# Antibody variants against a bacteriocin immunity protein

Target, a bacteriocin immunity protein from Bacilli: MRKLNWFSGGTERSDQAETIIHDLLNQLPSELRTAPLQKVLTSYLKELERKDTSVPLILSRMNLDIAKTIRNNKINLTEFQSQKLKELTNLSSIRYGY

Starting antibody Fv, numbered sequentially along VH and VL: VH: QVQLQESGPGLVKPSETLSLTCTVSGFSVSSYYLHWVRQAPGKGLEWLGVISNSGSTYYNTPFTSRLTISVDTSKNQFSLKLSSVTAADTAVYYCARSSARGLSHWGQGTLVTVSS VL: EIVLTQSPDFQSVTPKEKVTITCRASQSVGLSLHWYQQKPDQSPKLLIKHAFVQMSGIPSRFSGSGSGTDFTLTINSLEAEDAATYYCQQTKSSPSTFGQGTKLEIK

Predicted complex (target, then binder):
């Protein structure tokens, strides 16, 4: 099933990542267990806009921080959240020989 | 560097079609969502519509029957056609590009006056 | 369609003071709210996206906050060049809509 995104950015990896993070933040409740994940996502959303380092490096570090935060806080993801995180992980994939 | 520039006639007669072109540089029209926004003299901003990087269009409700947004990838341009215009369509028209939902880059705007 | 109502419509402000502009949505827009500055005879300029993300090149005195239905743009120490009209925009639901604008003038 194709995902509708009626008001998106561009095809650049940073724009796609910002859109995914924005959609995740819109769906995360303001609860104690998920607050650390909101903080991580907020921090990386700001970093992607500044572009202080290369986008692939930002995404790689972000995906590690997200995974650690979910594990350490035992966060249970909804189906929507799991799909969005998969999309975000796919953006960061570094493939040898490409 | 990213730039957008509106062009087209500044005067259009009532009942005719308003036609504008946005010429872009520094990016491909096929890679971004592209918007038209207008502003009547002394009034606020009004979103008209968007064309996605896949060619899908979304129009503001009052304009669904009169508005066409299209892309010409060979010229790196996108355009607006607004049919059956009246004096109420007199406005400055802006083209814009979104970046992660924000309208981050705008043209200078062009005034179109609808008058006999 | 989602209506955005800004407050105030107009404000005359002394330099170096803190200015707060609010935007209220008729239904939740989550974080899908953006702020623009428009000076006379110029195109709008994106200041803040996603309610709180400051765009590159925007002075640090501009900040945004809020989520859902209530949003605030803050200018912490107003400067003369900040005299402009400010708009909020929601991108949660089609059609996208703008607030009616808030005009700031310098005393």
């Amino acid at each position: 099933m194709r995902k509708l995104n009626w008001f998106s950015g561009g095809t650049e990896r940073s724009d796609q990542a910002e859109t995914i993070i924005h959609d995740l933040l819109n769906q995360l409740p303001s609860e104690l267990r998920t607050a650390p994940l909101q903080k991580v996502l907020t921090s990386y959303l700001k970093e992607l806009e500044r572009k202080d380092t290369s986008v692939p490096l930002i995404l790689s570090r972000m995906n590690l921080d997200i995974a650690k935060t979910i594990r350490n806080n035992k966060i249970n993801l909804t189906e929507f959240q799991s799909q969005k995180l998969k999309e975000l992980t796919n953006l960061s994939s570094i493939r040898y020989g490409y | 560097q990213v730039q957008l520039q509106e062009s087209g006639p500044g005067l259009v007669k009532p009942s005719e079609t308003l036609s504008l072109t946005c010429t872009v540089s520094g990016f491909s029209v096929s890679s971004y969502y592209l918007h038209w926004v207008r502003q009547a003299p002394g009034k606020g901003l009004e979103w008209l519509g968007v064309i996605s990087n896949s060619g899908s269009t979304y129009y503001n409700t009052p304009f669904t029957s009169r508005l066409t947004i299209s892309v010409d990838t060979s010229k790196n341009q996108f355009s607006l056609k607004l049919s059956s215009v009246t004096a109420a369509d007199t406005a400055v028209y802006y083209c814009a590009r979104s970046s992660a939902r924000g309208l981050s880059h705008w043209g200078q705007g062009t005034l179109v006056t609808v008058s006999s | 369609e989602i209506v955005l109502t800004q407050s105030p419509d107009f404000q005359s402000v002394t330099p170096k003071e803190k200015v707060t502009i609010t935007c209220r949505a008729s239904q939740s827009v989550g974080l899908s709210l953006h702020w623009y500055q428009q000076k006379p005879d110029q195109s709008p300029k994106l200041l803040i996206k996603h309610a709180f993300v400051q765009m590159s090149g925007i002075p640090s005195r501009f900040s945004g906050s809020g989520s859902g239905t209530d949003f605030t743009l803050t200018i912490n120490s107003l400067e003369a060049e900040d005299a402009a009209t400010y708009y909020c925009q929601q991108t949660k639901s089609s059609p996208s809509t703008f607030g009616q604008g808030t005009k700031l003038e310098i005393k």

Every structure and binding outcome described here is computed rather than measured.

## Variant 1

Q: Is a variant with VH p.Ala100Phe and p.Arg101Gly plus VL p.Thr91Ser and p.Lys92Tyr predicted to bind worse than the start?

A: Yes, far worse, and it cannot be docked reliably. VH Arg101 had contacted target Phe7 and His22 and formed a salt bridge with Asp23. Losing it is plausibly costly, though the mutations are not separated. The start remains the template, the best design so far.

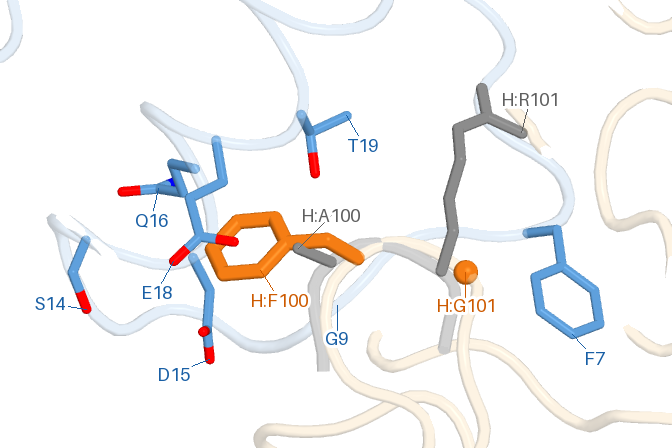
VH p.Ala100Phe and p.Arg101Gly overlaid on the template's pose, with old side chains gray, new ones orange and target residues, including Phe7 and Glu18, blue. These views use one predicted model apiece and draw its polar contacts as dashes; the text follows the consensus of the predictions, so the two can differ.

## Variant 2

Q: Does VH p.Tyr58Asn with VL p.Val29Ile gain or lose predicted affinity?

A: It gains, and becomes the template. VH Asn58 still packs against target Trp6, now joined by VH Val50, while VL Ile29 grazes target Asn26. VH Tyr33 and VL Ser94 lose contacts, so the gain has no clear explanation.

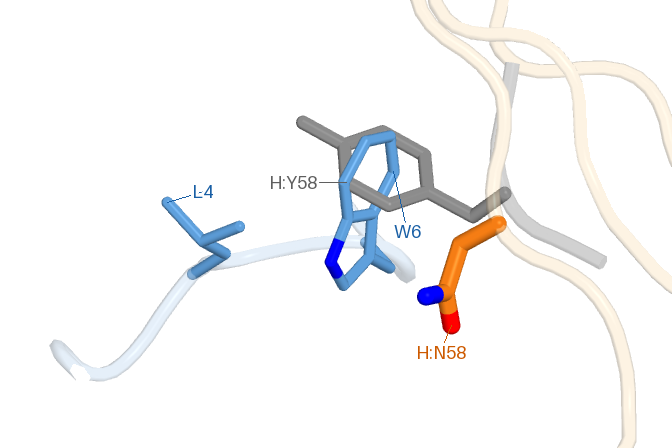
VH p.Tyr58Asn beside target Leu4 and Trp6.

## Variant 3

Q: Does VH p.Ser98Asn leave the target more firmly bound in the model?

A: No, about as firmly. Asparagine keeps serine's hydrogen bond to the backbone of target Ser8 and adds one to that of Phe7, without evident benefit. The template keeps serine.

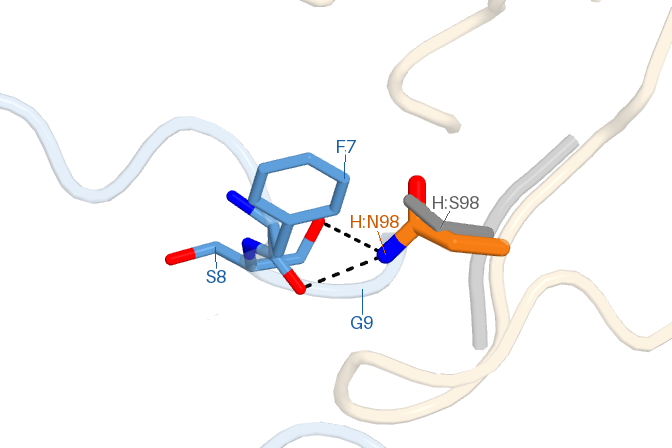
VH p.Ser98Asn beside target Phe7, Ser8 and Gly9.

## Variant 4

Q: Is the VL p.Ser94Trp variant expected to bind worse?

A: No, about equally. Serine only brushed target Trp6, whereas tryptophan rests against Leu4 and Trp6. VH Tyr33 regains contacts but VH Ser98 loses its hydrogen bond, so the changes may cancel. The template stands.

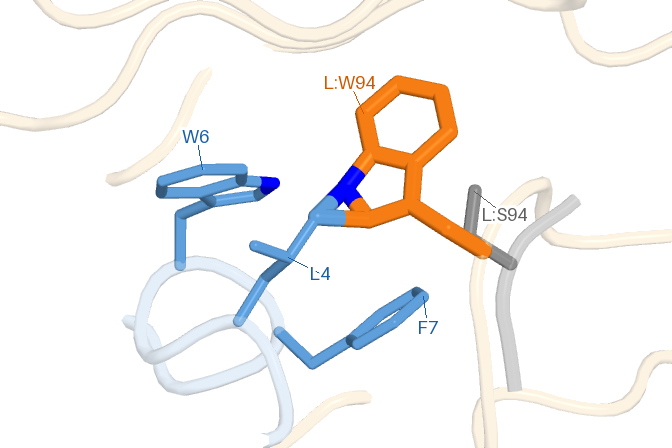
VL p.Ser94Trp beside target Leu4, Trp6 and Phe7.

## Variant 5

Q: Does VL p.Val53Gly raise or lower predicted affinity?

A: It lowers it sharply and is dropped. Valine lay against Leu45 and Glu49 on a target helix, and with glycine no dependable pose emerges. Lost nonpolar contact or a floppier loop could be responsible.

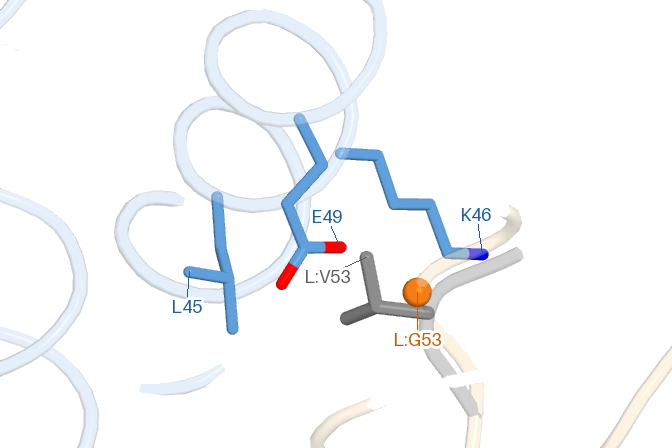
VL p.Val53Gly with target Leu45, Lys46 and Glu49.

## Variant 6

Q: Is the target predicted to be held more firmly with VL p.Ser32Gly?

A: No, less firmly, so serine stays. Its hydroxyl hydrogen-bonded to target His22 and Asn26, which glycine scarcely reaches. A new hydrogen bond from VL His50 to target His22 apparently fails to compensate.

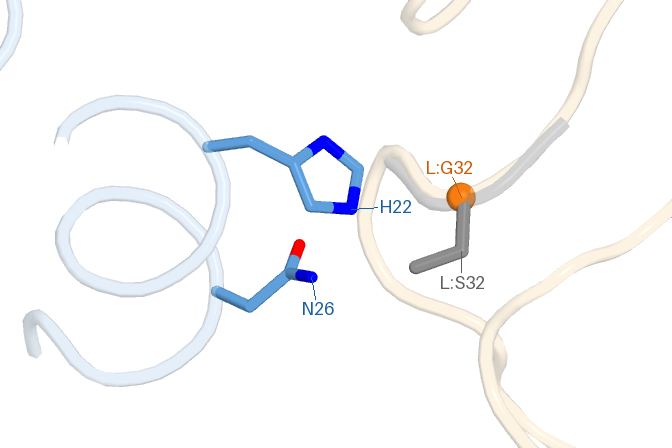
VL p.Ser32Gly beside target His22 and Asn26.

## Variant 7

Q: Is the VL p.Met55Arg variant predicted to bind worse?

A: No, better, and it becomes the template. Methionine packed against target Glu49, while arginine only skims it. Longer-range charge attraction may help, as may VH Tyr33, which gains packing on target Phe7 and hydrogen bonds to the Asn5 and Gly9 backbone. Other contacts disappear, leaving the cause uncertain.

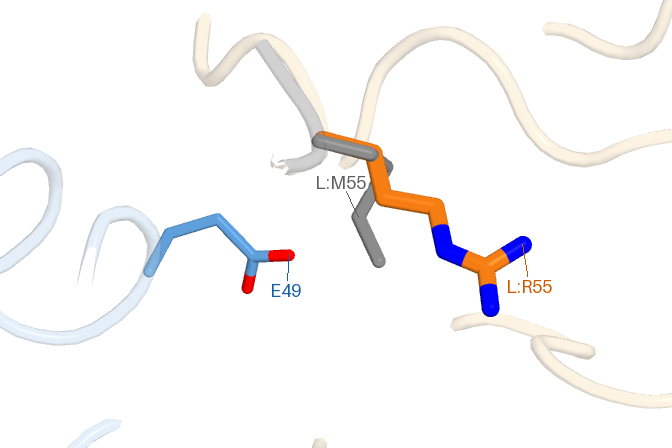
VL p.Met55Arg beside target Glu49.

## Variant 8

Q: Does the VH p.Leu103Gly variant gain or lose modelled affinity?

A: It loses heavily, so leucine stays. Leucine pressed against target Phe7, whereas glycine makes no lasting contact, and VH Asn58 also loses its packing on target Trp6. The Phe7 ring probably needs this hydrophobic support.

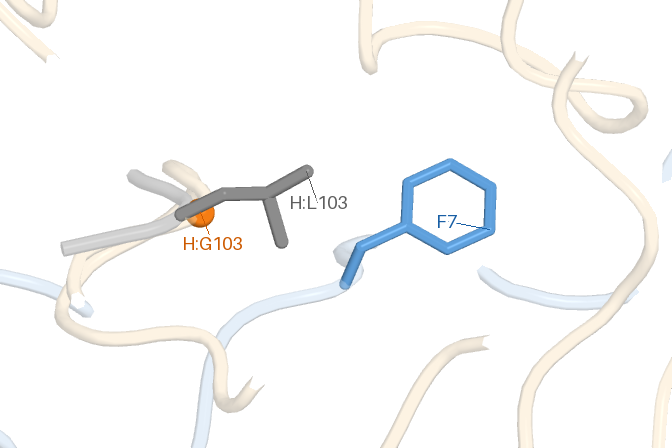
VH p.Leu103Gly beside target Phe7.

## Variant 9

Q: Does VH p.His35Trp with VL p.Lys49Ile tighten predicted binding?

A: No, it weakens it greatly, and neither is kept. VL Ile49 cannot reproduce lysine's salt bridges to target Glu18 and Glu49. VH Trp35 still meets target Phe7, but nearby VH Tyr33 loses contacts. Lost charge pairing, crowding or both may contribute.

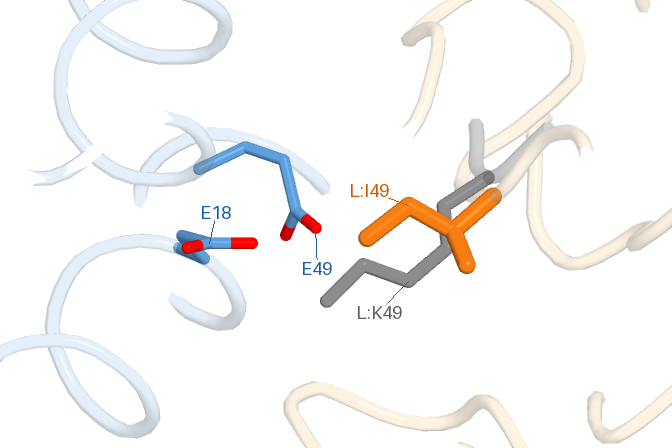
VL p.Lys49Ile beside target Glu18 and Glu49.

## Variant 10

Q: Is VH p.Ser98Lys with VL p.Ile29Leu, p.Phe52Tyr and p.Ser94Leu expected to bind worse?

A: Yes, far worse, and the template stands. VH Ser98 had bonded to target Ser8, VL Phe52 lay against target Thr42 and Lys46, and VL Ser94 against target Trp6. With no trustworthy new pose, contacts cannot identify the cause.

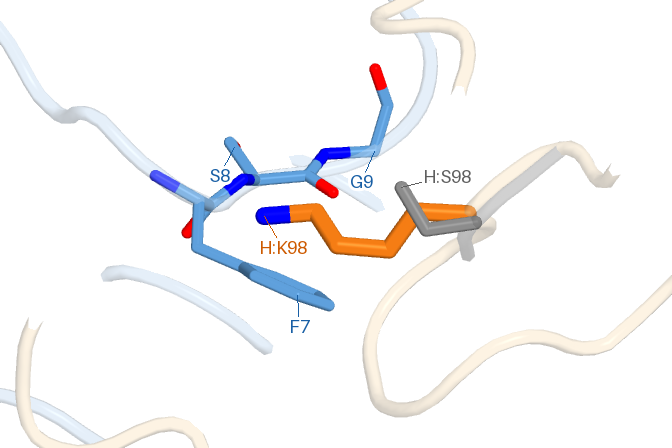
VH p.Ser98Lys overlaid on the template's pose near target Phe7, Ser8 and Gly9.

## Variant 11

Q: Do VH p.Ser98Gly and p.Ser99Gly with VL p.Ser32Tyr and p.Ser93Leu raise or lower predicted affinity?

A: They lower it steeply and are discarded. No reliable complex emerges. The replaced serines had hydrogen-bonded to target Ser8, Asp15, His22 and Asn26. Glycine has no hydroxyl to offer, and VL Tyr32 may be too bulky.

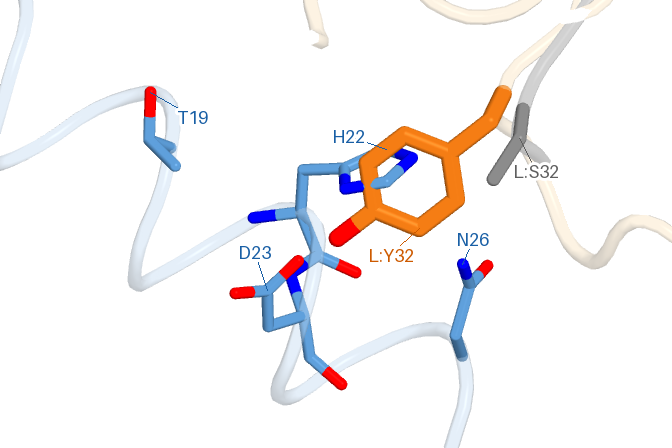
VL p.Ser32Tyr overlaid on the template's pose near target His22 and Asn26.

## Variant 12

Q: Is the target predicted to be held more firmly with VH p.Ser52Gly and p.Ser98Met plus VL p.Leu31Ile and p.Arg55Met?

A: Yes, more firmly, giving a new template. VH Met98 trades a hydrogen bond for packing on target Phe7. VL Ile31 adds contact with target His22, and the restored VL Met55 again lies against target Glu49. VH position 52 has no steady contact before or after.

VH Trp47, Val50 and Ser56 also gain packing around target Trp6 and Phe7, while VH Tyr33 loses contacts. Better enclosure of these rings may explain the gain, but no mutation earns individual credit.

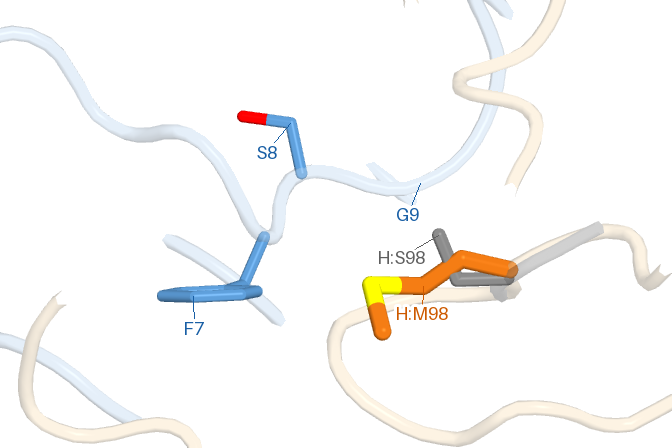
VH p.Ser98Met beside target Phe7, Ser8 and Gly9.

## Variant 13

Q: Is a variant with VH p.Ser56Thr and p.Ser99Gly plus VL p.Ile31Leu and p.Ser94Val predicted to bind worse?

A: Yes, far worse, so none is kept. VH Gly99 loses the hydrogen bond to target Asp15, VL Leu31 loses packing on target His22, and VH Trp47 and Arg101 stop packing against target Phe7. These losses seemingly outweigh new contacts from VH Thr56 and VL Val94 to target Leu4 and Trp6, respectively.

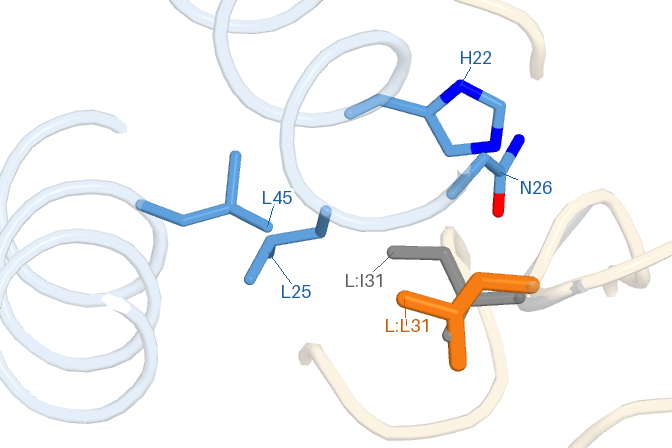
VL p.Ile31Leu beside target His22, Leu25 and Asn26.

## Variant 14

Q: Does VH p.Ser56Thr alone raise or lower predicted affinity?

A: Neither; it is roughly conserved, and the template stands. Both small hydroxyl side chains sit against target Trp6. This suggests that the loss in variant 13 involves its other mutations.

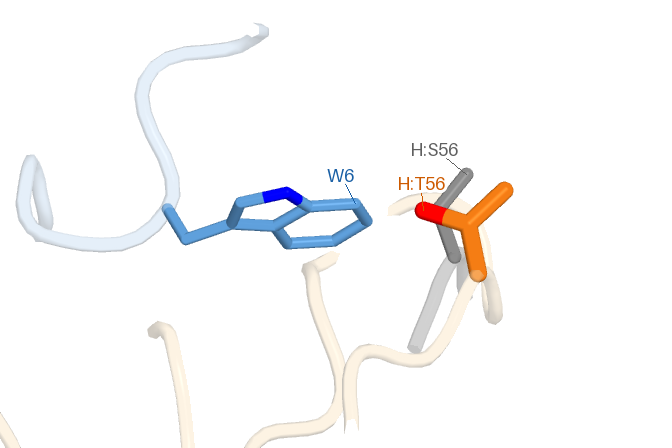
VH p.Ser56Thr beside target Trp6.

## Variant 15

Q: Does VH p.Ala100Phe with VL p.Ile31Leu hold the target more firmly in the model?

A: No, much less firmly, and both are dropped. The new pose is unresolved. Earlier templates accommodated VL Leu31, so suspicion falls on VH Phe100, whose ring may not fit where alanine nestled against target Glu18.

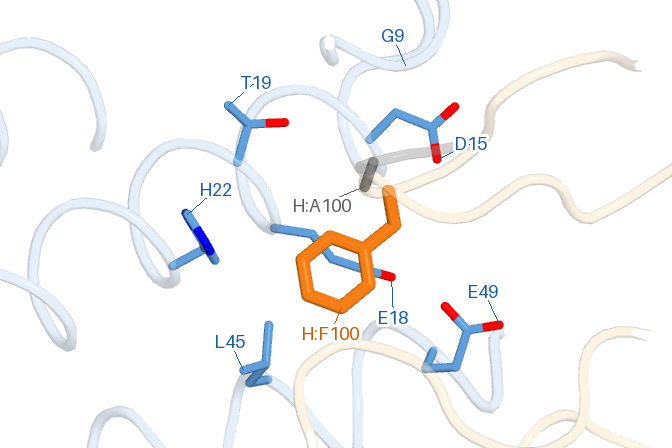
VH p.Ala100Phe overlaid on the template's pose near target Asp15, Glu18 and His22.

## Variant 16

Q: Is VH p.Asn58Arg with VL p.Ser96Tyr expected to bind worse?

A: Yes, worse, so the template stays. VH Arg58 leaves target Trp6 and merely brushes Arg2 and Leu4. VL Tyr96 meets target Trp6 where serine met Phe7. The pose shifts, perhaps because of the added bulk, and VH Ser31, Tyr32 and Tyr33 lose contacts with the target loop.

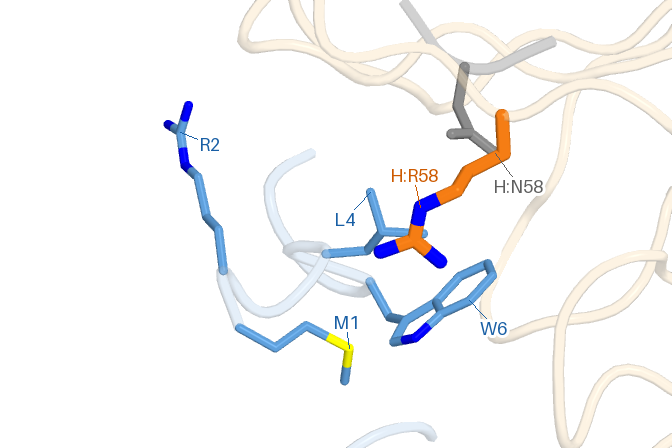
VH p.Asn58Arg beside target Arg2, Leu4 and Trp6.

## Variant 17

Q: Do VH p.Met98Thr, p.Ala100Tyr and p.Arg101Asn with VL p.Ser94Leu raise or lower predicted affinity?

A: They lower it greatly and are not kept. No convincing pose is found. VH Met98 and VL Ser94 had flanked target Phe7. Neutral VH Asn101 cannot replace the salt bridge to target Asp23, and VH Tyr100 may crowd target Glu18, but the effects cannot be separated.

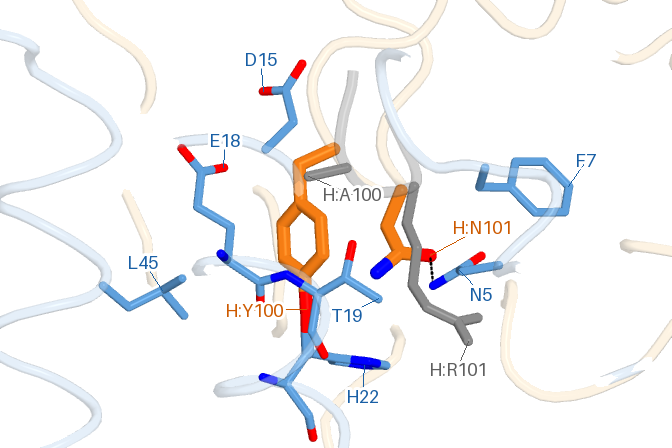
VH p.Ala100Tyr and p.Arg101Asn with target Phe7, Glu18 and His22.

## What this target wants from a binder

Variant 12 is the best overall and is predicted to bind far better than the start. It carries VH p.Ser52Gly, p.Tyr58Asn and p.Ser98Met, with VL p.Val29Ile and p.Leu31Ile.

Its sequence: VH: QVQLQESGPGLVKPSETLSLTCTVSGFSVSSYYLHWVRQAPGKGLEWLGVIGNSGSTNYNTPFTSRLTISVDTSKNQFSLKLSSVTAADTAVYYCARMSARGLSHWGQGTLVTVSS VL: EIVLTQSPDFQSVTPKEKVTITCRASQSIGISLHWYQQKPDQSPKLLIKHAFVQMSGIPSRFSGSGSGTDFTLTINSLEAEDAATYYCQQTKSSPSTFGQGTKLEIK

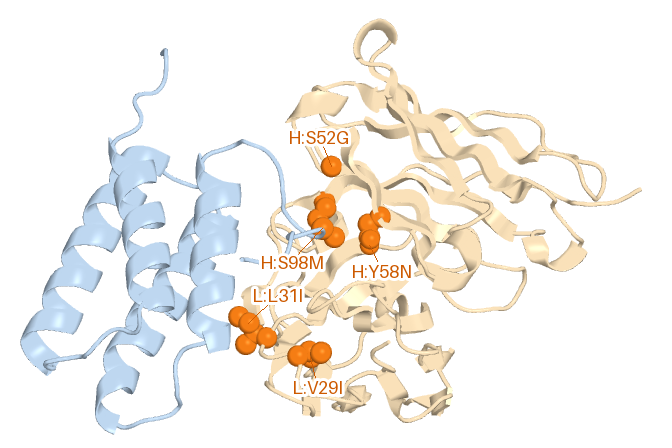
The final complex, with the target pale blue, the binder pale orange and side chains that differ from the start as orange spheres.

The predictions favor enclosing the target's aromatic loop residues. VH Tyr33, Val50, Ser56 and Asn58 surround target Trp6, while VH His35, Trp47 and Met98 and small VL side chains at 91, 94 and 96 surround target Phe7. Hydrophobic VH Leu103 also appears worth keeping, although it is not among the final contacts.

Along the target helices, they favor matched polar groups: positive VH Arg101 for target Asp23, positive VL Lys49 for target Glu18 and Glu49, and the hydroxyls of VH Ser99 for target Asp15 and VL Ser32 for target His22 and Asn26. Nonpolar VL Ile31, Phe52 and Val53 cover the surface around target Leu25 and Leu45.

The clearest predicted penalties come from glycine at VH 103, VL 32 or VL 53. Combined mutations also argue, less directly, against large rings at VH 100 and against removing the salt bridges. An extra contact alone does not ensure better predicted binding.